# Fitting an antibody to TsaE

The starting design is an antibody Fv that sits across a helix and several loops of TsaE, a tRNA threonylcarbamoyladenosine biosynthesis protein from candidate phyla bacteria. Structures and binding effects here may be plausible, but all are computed and none measured.

Target: MKILSKSSDETVRLGEKLGESLRGGEIIALYGDLGGGKTQLTKGLAKGLRIKDNIISPTFVIRRDYRGSALNLLHYDFYRFEVPDQELIESLEEGINPDNVTVIEWAERVEKYLPRDTIKITFHYVSENEREIEVKGVSF

Starting design: VH: EVQLVESGGGLVQPGGSLRLSCAASGFTYPVKSFHWVRQAPGKGLEWVASINTSGDDPSYADSVKGRFTISADTSKNTAYLQMNSLRAEDTAVYYCARTYLYSLDYWGQGTLVTVSS VL: DIQMTQSPSSLSASVGDRVTITCRASQSDTFFLAWYQQKPGKAPKLLIYSSSHLQSGVPSRFSGSRSGTDFTLTISSLQPEDFATYYCQQLDGDSYTFGQGTKVEIK

Backbone model:
């Protein structure tokens, strides 16, 4: 499905609706350029999962884990890696279980490791305050 | 009770057609991905086809491309396998399965397809 | 083209034995490997997902591990109900690939 978002708040609300629909074990791959709204969607996602922590992009540390009352959020950012090492990719696999939701920024870097049923979200620039957000692999 | 129930198997001549169905029931949420996996008598498991119902995104094993078509009716939580130009080597028990956690966590009991003269 | 080579093709064991089954992938970037158990006349049953995670309802005597391209299913103390055929399976892009199976029989 395709959704026009006219503000960061609308992007956060979209993430929140998505997070409320998740059951555990999902991988959510985010695509698009810097400043496209990937971290804003992730903040919404955390709200929908009932996570209280402030979401900070893990660009330099690669991964941050957030504990929720029902589901945990594993937040990856591969911006700085062209070729992730084997241990990092194995950590992605190990994080897949019913208790976790995994969100990946710059998922292009790990595309060949992603399962077919990965939820894919692509941000397309429309204007300074507008993005078209394409969501594949889930309905909500 | 959670179930996947296959139907539509039977005896068919080479070159013939059959349509298999897989009805899902008792799941909390609609099945997002259906798979067909077959097992020839005395042989191992062979993946045949899958469909992601959110994107209507079918995939096929090379051995069945162009002959088999997978489809789904999300309103009925049911997948179908249309099998055309059947060959003797297509003789197998056909299992329906669903994906969870990127593995096949629920399987039906299977339906037998026999292709012989 | 990823190939899964499962070994042994069969084994004989006694109740209480430690049983190890190996699945070797042809490429080092193989992930999301699963293990299934199948009894004669029955559908396969998922045991292990993502190489090492135990499926709900599966006894803790089953475990999975990975070392490089070698994936291992271990049954720490074989029980009478564990005599079955075991398959590994991995996801290869859009398709699933199964090992040829390992039959575990009573000695």
């Amino acid at each position: 499905m395709k959704i026009l978002s006219k503000s960061s708040d609308e992007t956060v609300r979209l993430g929140e609706k998505l997070g409320e629909s998740l059951r555990g074990g999902e991988i959510i791959a985010l695509y698009g350029d810097l400043g496209g709204g990937k971290t804003q969607l992730t903040k919404g996602l955390a709200k929908g999962l009932r996570i209280k922590d402030n979401i900070i992009s893990p660009t330099f540390v690669i991964r941050r884990d957030y504990r929720g009352s029902a589901l945990n959020l594993l937040h990856y950012d591969f911006y700085r890696f062209e070729v992730p090492d084997q241990e990092l990719i194995e950590s992605l696999e190990e994080g897949i279980n019913p208790d976790n939701v995994t969100v990946i920024e710059w998922a292009e870097r790990v595309e060949k490791y992603l399962p077919r049923d990965t939820i894919k979200i692509t941000f397309h620039y429309v204007s300074e305050n507008e993005r078209e957000i394409e969501v594949k692999g889930v309905s909500f | 009770e959670v179930q996947l129930v296959e139907s539509g198997g039977g005896l068919v001549q080479p070159g013939g057609s059959l349509r298999l169905s897989c009805a899902a029931s008792g799941f909390t949420y609609p099945v997002k991905s259906f798979h067909w996996v077959r097992q020839a008598p005395g042989k191992g498991l062979e993946w045949v086809a899958s469909i992601n119902t959110s994107g209507d995104d079918p995939s096929y094993a090379d051995s069945v491309k162009g002959r088999f078509t997978i489809s789904a009716d999300t309103s009925k939580n049911t997948a179908y396998l249309q099998m055309n130009s059947l060959r003797a080597e297509d003789t197998a028990v056909y299992y329906c399965a669903r994906t969870y956690l990127y593995s096949l966590d629920y399987w039906g009991q299977g339906t037998l397809v026999t292709v012989s003269s | 083209d990823i190939q899964m080579t499962q070994s042994p093709s069969s084994l004989s064991a006694s109740v209480g034995d430690r049983v190890t089954i190996t699945c070797r992938a042809s490429q080092s970037d193989t992930f999301f490997l699963a293990w299934y158990q199948q009894k004669p006349g029955k559908a396969p049953k998922l045991l292990i997902y993502s190489s090492s995670h135990l499926q709900s309802g599966v006894p803790s005597r089953f475990s999975g591990s990975r070392s490089g391209t070698d994936f291992t299913l271990t049954i720490s103390s074989l029980q009478p109900e564990d005599f079955a055929t075991y398959y590994c399976q991995q996801l290869d892009g859009d398709s699933y690939t199964f090992g040829q199976g390992t039959k575990v029989e009573i000695k």

H: and L: mark the heavy and light chains, each numbered sequentially, and unprefixed residues belong to the target. The heavy chain reaches from Arg23 to Arg116 and Asp117, with H:Tyr102 against Ile27, Ile96 and Pro115. The light chain covers the acidic helix bearing Glu90, Glu93 and Glu94. Each step mutates the baseline, the best design so far.

## The light-chain loops around Glu93

What follows from combining H:p.Ser50Gln, L:p.Asp29Tyr, L:p.Phe32Arg and L:p.Asp94Tyr? H:Ser50 grazes Arg116, the aspartates pair with Lys112 and Arg116 respectively, and L:Phe32 rests on Glu93, Ile96 and Pro115. The set is predicted to weaken binding. L:Arg32 loses Glu93, H:Gln50 leans on Arg116, and the tyrosines offer packing in place of salt bridges, perhaps a poor trade beside basic residues.

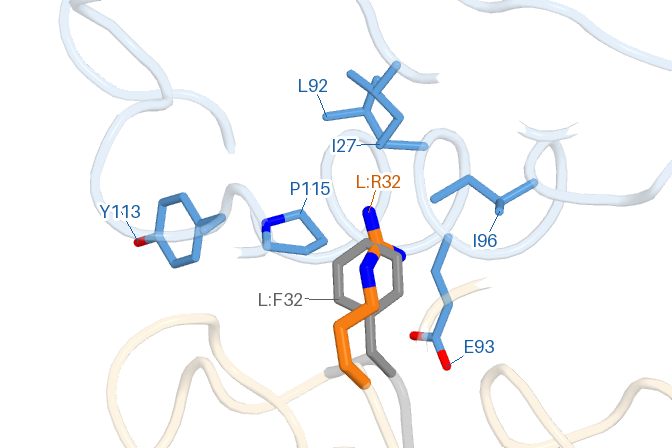
L:p.Phe32Arg near Glu93, Ile96 and Pro115, with the old side chain gray, the new one orange and target residues blue. In every panel, a dashed line is a polar contact in that particular model; a bond that most other predictions lack is treated as absent in the text.

How does L:p.Ser50Asp fare? The serine lies at the fringe of Glu93 and Ile96. This variant is far less likely to bind, by the model. No reliable pose emerges, plausibly because the new carboxylate repels Glu93.

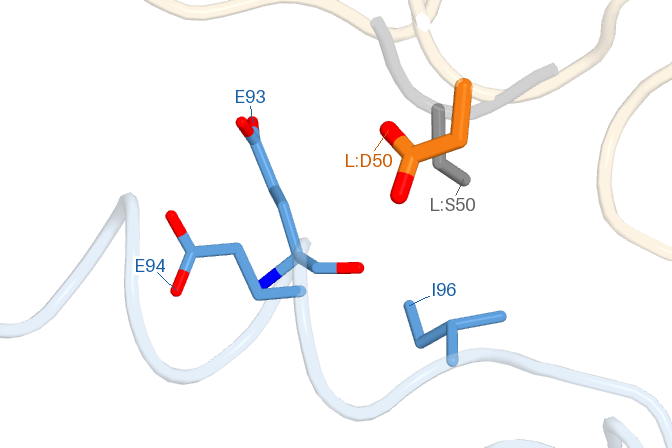
L:p.Ser50Asp beside Glu93, Glu94 and Ile96.

What about L:p.Leu33Ile, where the leucine only brushes Glu93? It is predicted to improve binding and joins the baseline. The isoleucine makes no lasting target contact, but L:Ser50 now bonds to the Glu93 backbone and meets Ile96, and H:Lys32 bonds to the Asp117 backbone. Other polar contacts disappear, so the cause is uncertain, though the branched side chain may reposition its loop.

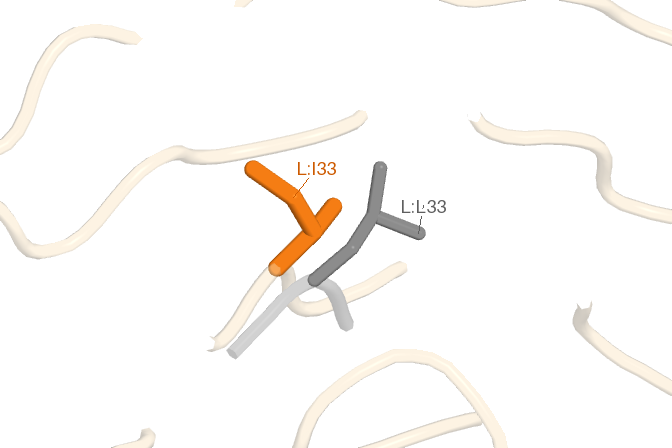
L:p.Leu33Ile, with no target residue near enough to draw.

What do H:p.Pro30Glu and L:p.Ser50Glu do together? The proline skims Arg23, while the serine holds its new contacts with Glu93 and Ile96. The pair is predicted to impair binding severely, leaving no dependable pose. Acid at L:50 is again the suspect, although losing the proline may contribute.

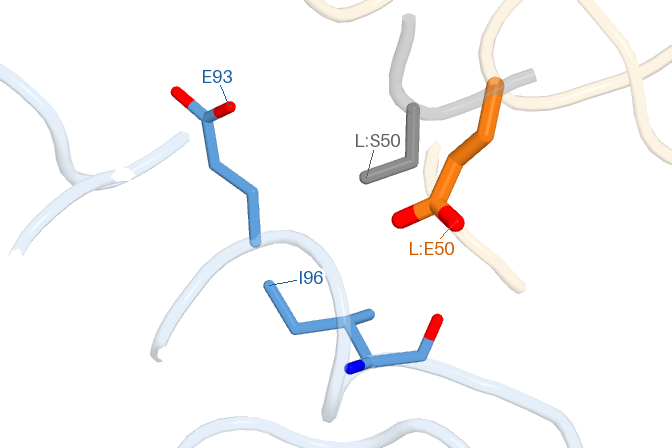
L:p.Ser50Glu next to Glu93 and Ile96.

## Along the stretch from Lys112 to Asp117

What happens with H:p.Lys32Val and L:p.Asp92Leu? The lysine bonds to the Asp117 backbone, and the aspartate hardly reaches Lys112 and Leu114. The design is predicted to bind more tightly, and both mutations are kept. H:Val32 merely grazes Gly137, but L:Leu92 settles against Tyr113 and Leu114. That hydrophobic fit is a likely benefit, though neither mutation is tested alone.

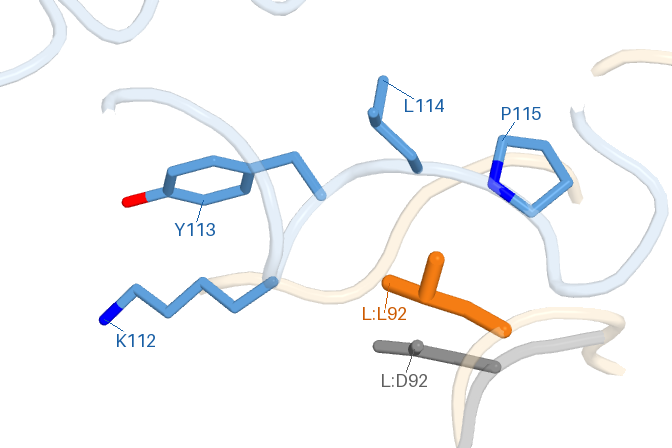
L:p.Asp92Leu by Lys112, Tyr113 and Leu114.

Where do H:p.Asn52Glu, H:p.Leu101Val, L:p.Ser51Thr and L:p.Leu92Ser lead? H:Asn52 bonds to Asp117, H:Leu101 covers Ile96, Asn97 and Pro98, L:Ser51 bonds to Glu93, and L:Leu92 covers Tyr113 and Leu114. Binding is predicted to be much weaker. The threonine keeps its bond, but the glutamate loses Asp117, the valine rests only on Gly25, and the serine scarcely meets the target. Shrinking both leucines probably costs useful packing.

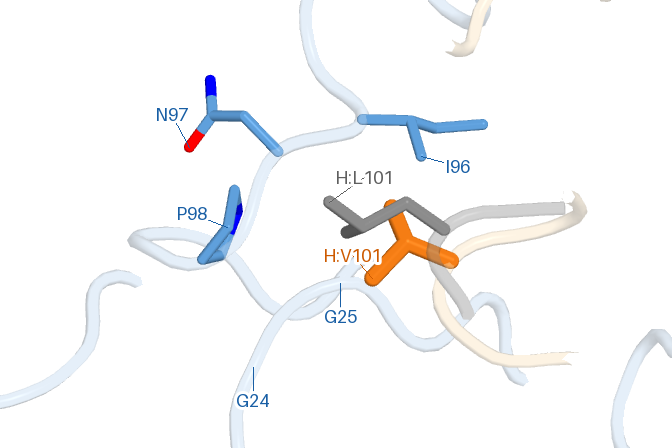
H:p.Leu101Val among Gly25, Ile96, Asn97 and Pro98.

How do L:p.Ser51Glu and L:p.Tyr96Lys compare? The serine bonds to Glu93, and the tyrosine lies against Arg116. By the model, this pair is far less likely to bind. Glutamate now faces Glu93 and lysine faces Arg116, suggesting repulsion at both sites, and L:Arg66 loses its salt bridge to Glu93.

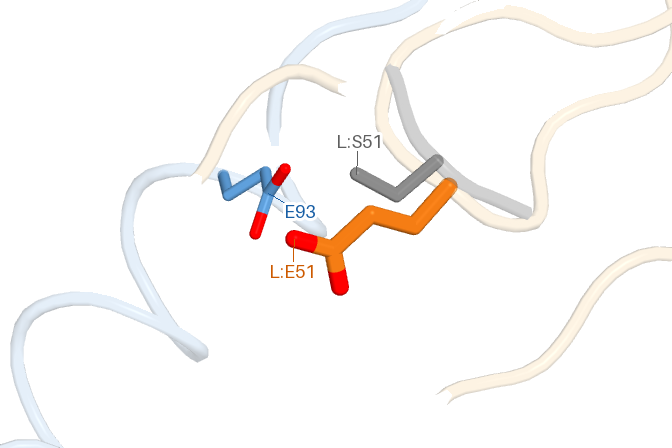
L:p.Ser51Glu facing Glu93.

What comes of H:p.Ser33Val with L:p.Tyr49Ser? H:Ser33 hydrogen-bonds to Asp117, and the framework tyrosine touches Asn97. They are predicted to impair binding. Valine sits against Arg116 and Asp117 but has no hydroxyl to donate, while L:Ser49 falls out of contact. L:His53 also loses its hold, so the tyrosine may support that loop.

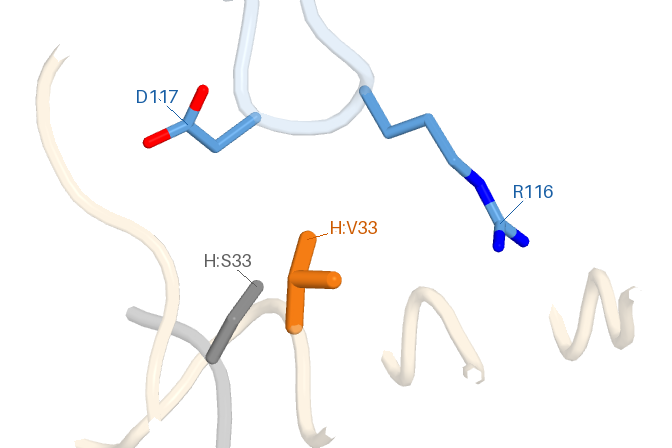
H:p.Ser33Val beside Arg116 and Asp117.

What is the effect of H:p.Asn52Arg, L:p.Asp29Phe, L:p.Ile33Leu and L:p.His53Arg? The asparagine bonds to Asp117, the aspartate pairs with Lys112, the isoleucine brushes Glu93, and the histidine bonds to the Glu94 and Ile96 backbones. Weaker binding is predicted. L:Arg53 keeps those bonds, L:Leu33 stays marginal, and L:Phe29 trades the salt bridge for packing. H:Arg52 finds backbone partners in Arg116 and Thr118 but approaches Lys120, and H:Asp57 loses its bridge to Arg116. Poorer charge matching may outweigh the new contacts.

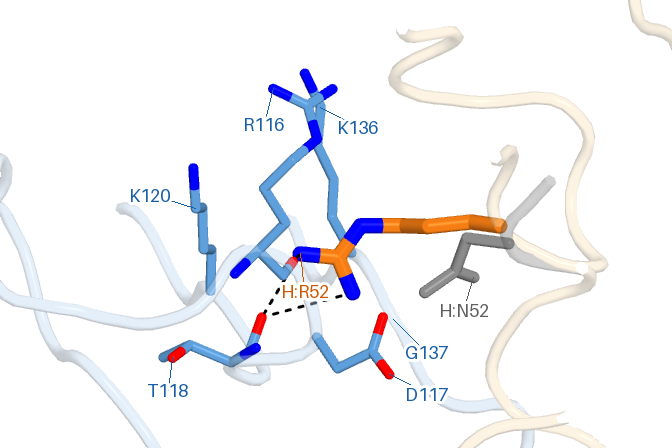
H:p.Asn52Arg near Arg116, Asp117, Thr118 and Lys120.

## The hydrophobic patch and its rim

What does L:p.Phe32Trp change? The phenylalanine lies on Glu93 and Pro115, its backbone bonded to Glu93. Predicted binding is about the same, and the baseline stands. Tryptophan adds Ile27, Ile96 and a bond to the Tyr113 backbone, but L:Ser50 and L:Ser51 lose contacts with Glu93, possibly cancelling the gain.

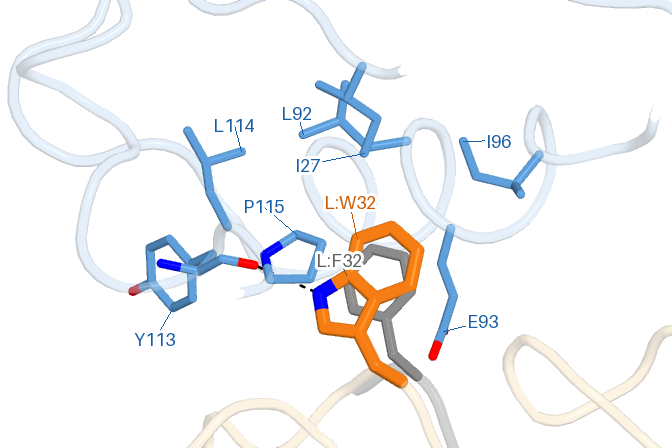
L:p.Phe32Trp among Ile27, Glu93, Ile96, Tyr113 and Pro115.

And H:p.Tyr102His with L:p.Phe32Met? Both original rings touch Pro115, and the tyrosine also covers Ile27, Ile96 and Asp117 while bonding to the Ile27 backbone. The model makes this variant less likely to bind. Histidine bonds instead to the Gly25 backbone and Asp117, and H:Ser33 loses Asp117. The packing partners largely remain, but a smaller ring and a flexible methionine may fill the patch less well.

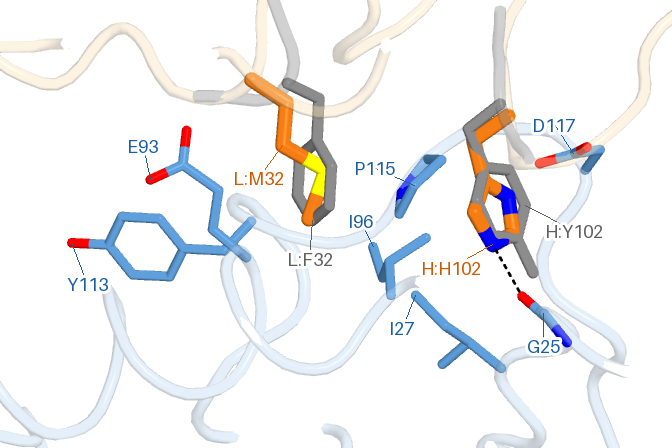
H:p.Tyr102His and L:p.Phe32Met around Ile27, Ile96, Pro115 and Asp117.

How does L:p.Asp29Glu behave? The aspartate pairs with Lys112 and touches Tyr113. It is predicted to leave binding essentially unchanged and is not adopted. Glutamate preserves both interactions, suggesting that either length of acid fits.

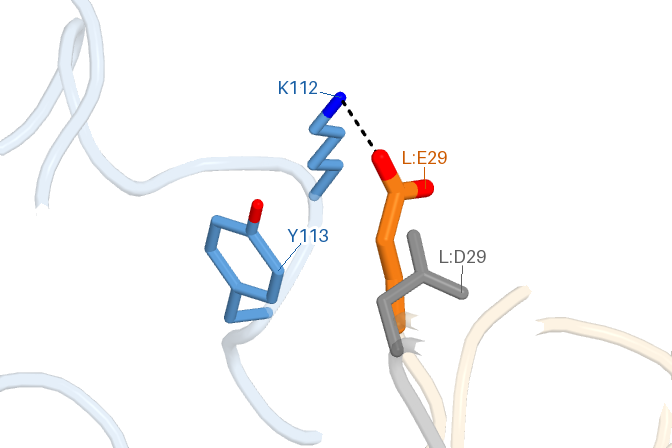
L:p.Asp29Glu beside Lys112 and Tyr113.

## The acidic helix and the outer loops

What results from L:p.His53Tyr? The histidine rests on Glu94 and bonds to the backbones of Glu94 and Ile96. This mutation is predicted to weaken binding greatly. Tyrosine keeps Glu94 and reaches Asn97 but drops the Ile96 bond. The large neutral ring may suit this acidic edge poorly, though such modest contact changes hardly explain the size of the effect.

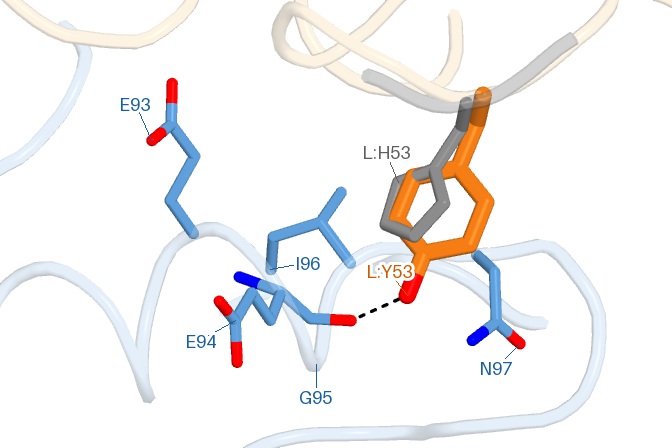
L:p.His53Tyr near Glu94, Ile96 and Asn97.

What about H:p.Asp57Ser, L:p.Phe32Gly, L:p.Ser51Ala and L:p.Leu91Val? In order, the old residues pair with Arg116, cover Glu93 and Pro115, bond to Glu93, and graze Pro115. The combination is predicted to bind more weakly. Valine changes little, serine and glycine make only backbone bonds, and alanine cannot bond to Glu93. The lost salt bridge, ring and hydroxyl could each contribute.

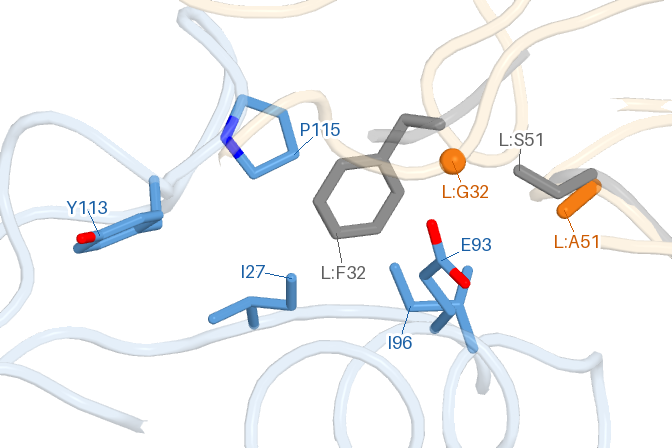
L:p.Phe32Gly and L:p.Ser51Ala near Glu93, Ile96 and Pro115.

How do H:p.Tyr29Asp, H:p.Gly55Asp, H:p.Tyr100Arg and L:p.His53Lys fare? Both tyrosines lean on Arg23, the glycine has no stable contact, and the histidine holds Glu94 and Ile96. The set is predicted to strengthen binding and becomes the baseline. H:Asp29 forms a salt bridge with Arg23, H:Asp55 skirts Lys136, and L:Lys53 keeps Glu94 while giving up Ile96. Better charge matching may be responsible, but H:Arg100 sits near the like-charged Arg23, and no single mutation can be credited.

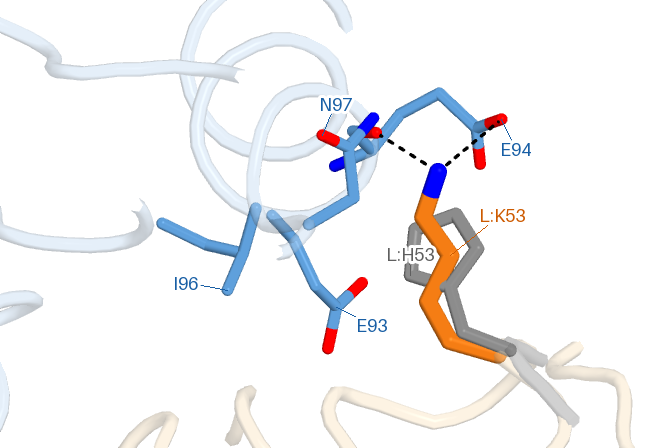
L:p.His53Lys near Glu93, Glu94 and Ile96.

## What TsaE asks of a binder

That last baseline is the best design overall and is predicted to bind far more tightly than the start. It carries H:p.Tyr29Asp, H:p.Lys32Val, H:p.Gly55Asp, H:p.Tyr100Arg, L:p.Leu33Ile, L:p.His53Lys and L:p.Asp92Leu.

Final design: VH: EVQLVESGGGLVQPGGSLRLSCAASGFTDPVVSFHWVRQAPGKGLEWVASINTSDDDPSYADSVKGRFTISADTSKNTAYLQMNSLRAEDTAVYYCARTRLYSLDYWGQGTLVTVSS VL: DIQMTQSPSSLSASVGDRVTITCRASQSDTFFIAWYQQKPGKAPKLLIYSSSKLQSGVPSRFSGSRSGTDFTLTISSLQPEDFATYYCQQLLGDSYTFGQGTKVEIK

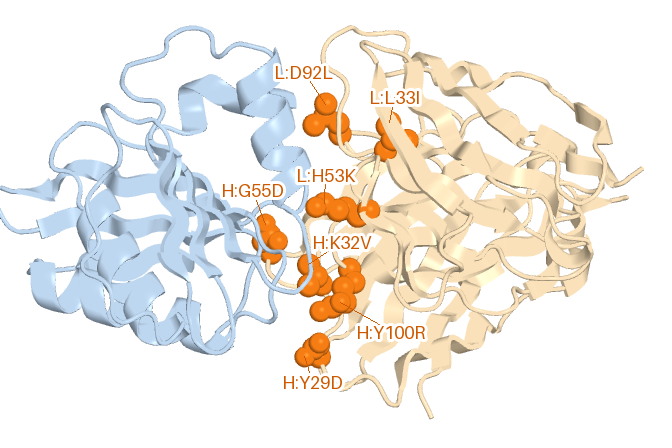
The final complex, with the target pale blue, the binder pale orange and side chains that differ from the start as orange spheres.

The predictions favor aromatic rings at H:102 and L:32 over the patch of Ile27, Ile96 and Pro115. Around them sit L:Phe31 on the helix, H:Leu101 by Pro98, and L:Leu92 against Tyr113 and Leu114. Behind the interface, isoleucine is preferred to leucine at L:33.

At the rim, they favor complementary charge: acids at H:29 for Arg23, H:57 and L:94 for Arg116, and L:29 near Lys112, with L:Arg66 and L:Lys53 facing the acidic helix. Small hydrogen-bonding side chains suit H:33 and H:52 beside Asp117, and L:50 and L:51 beside Glu93.

The clearest things to avoid are acid at L:50 and tyrosine at L:53. Evidence from combined mutations, which is less certain, also argues against acid at L:51, lysine at L:96, shrinking the hydrophobic core, and trading salt bridges for bulk.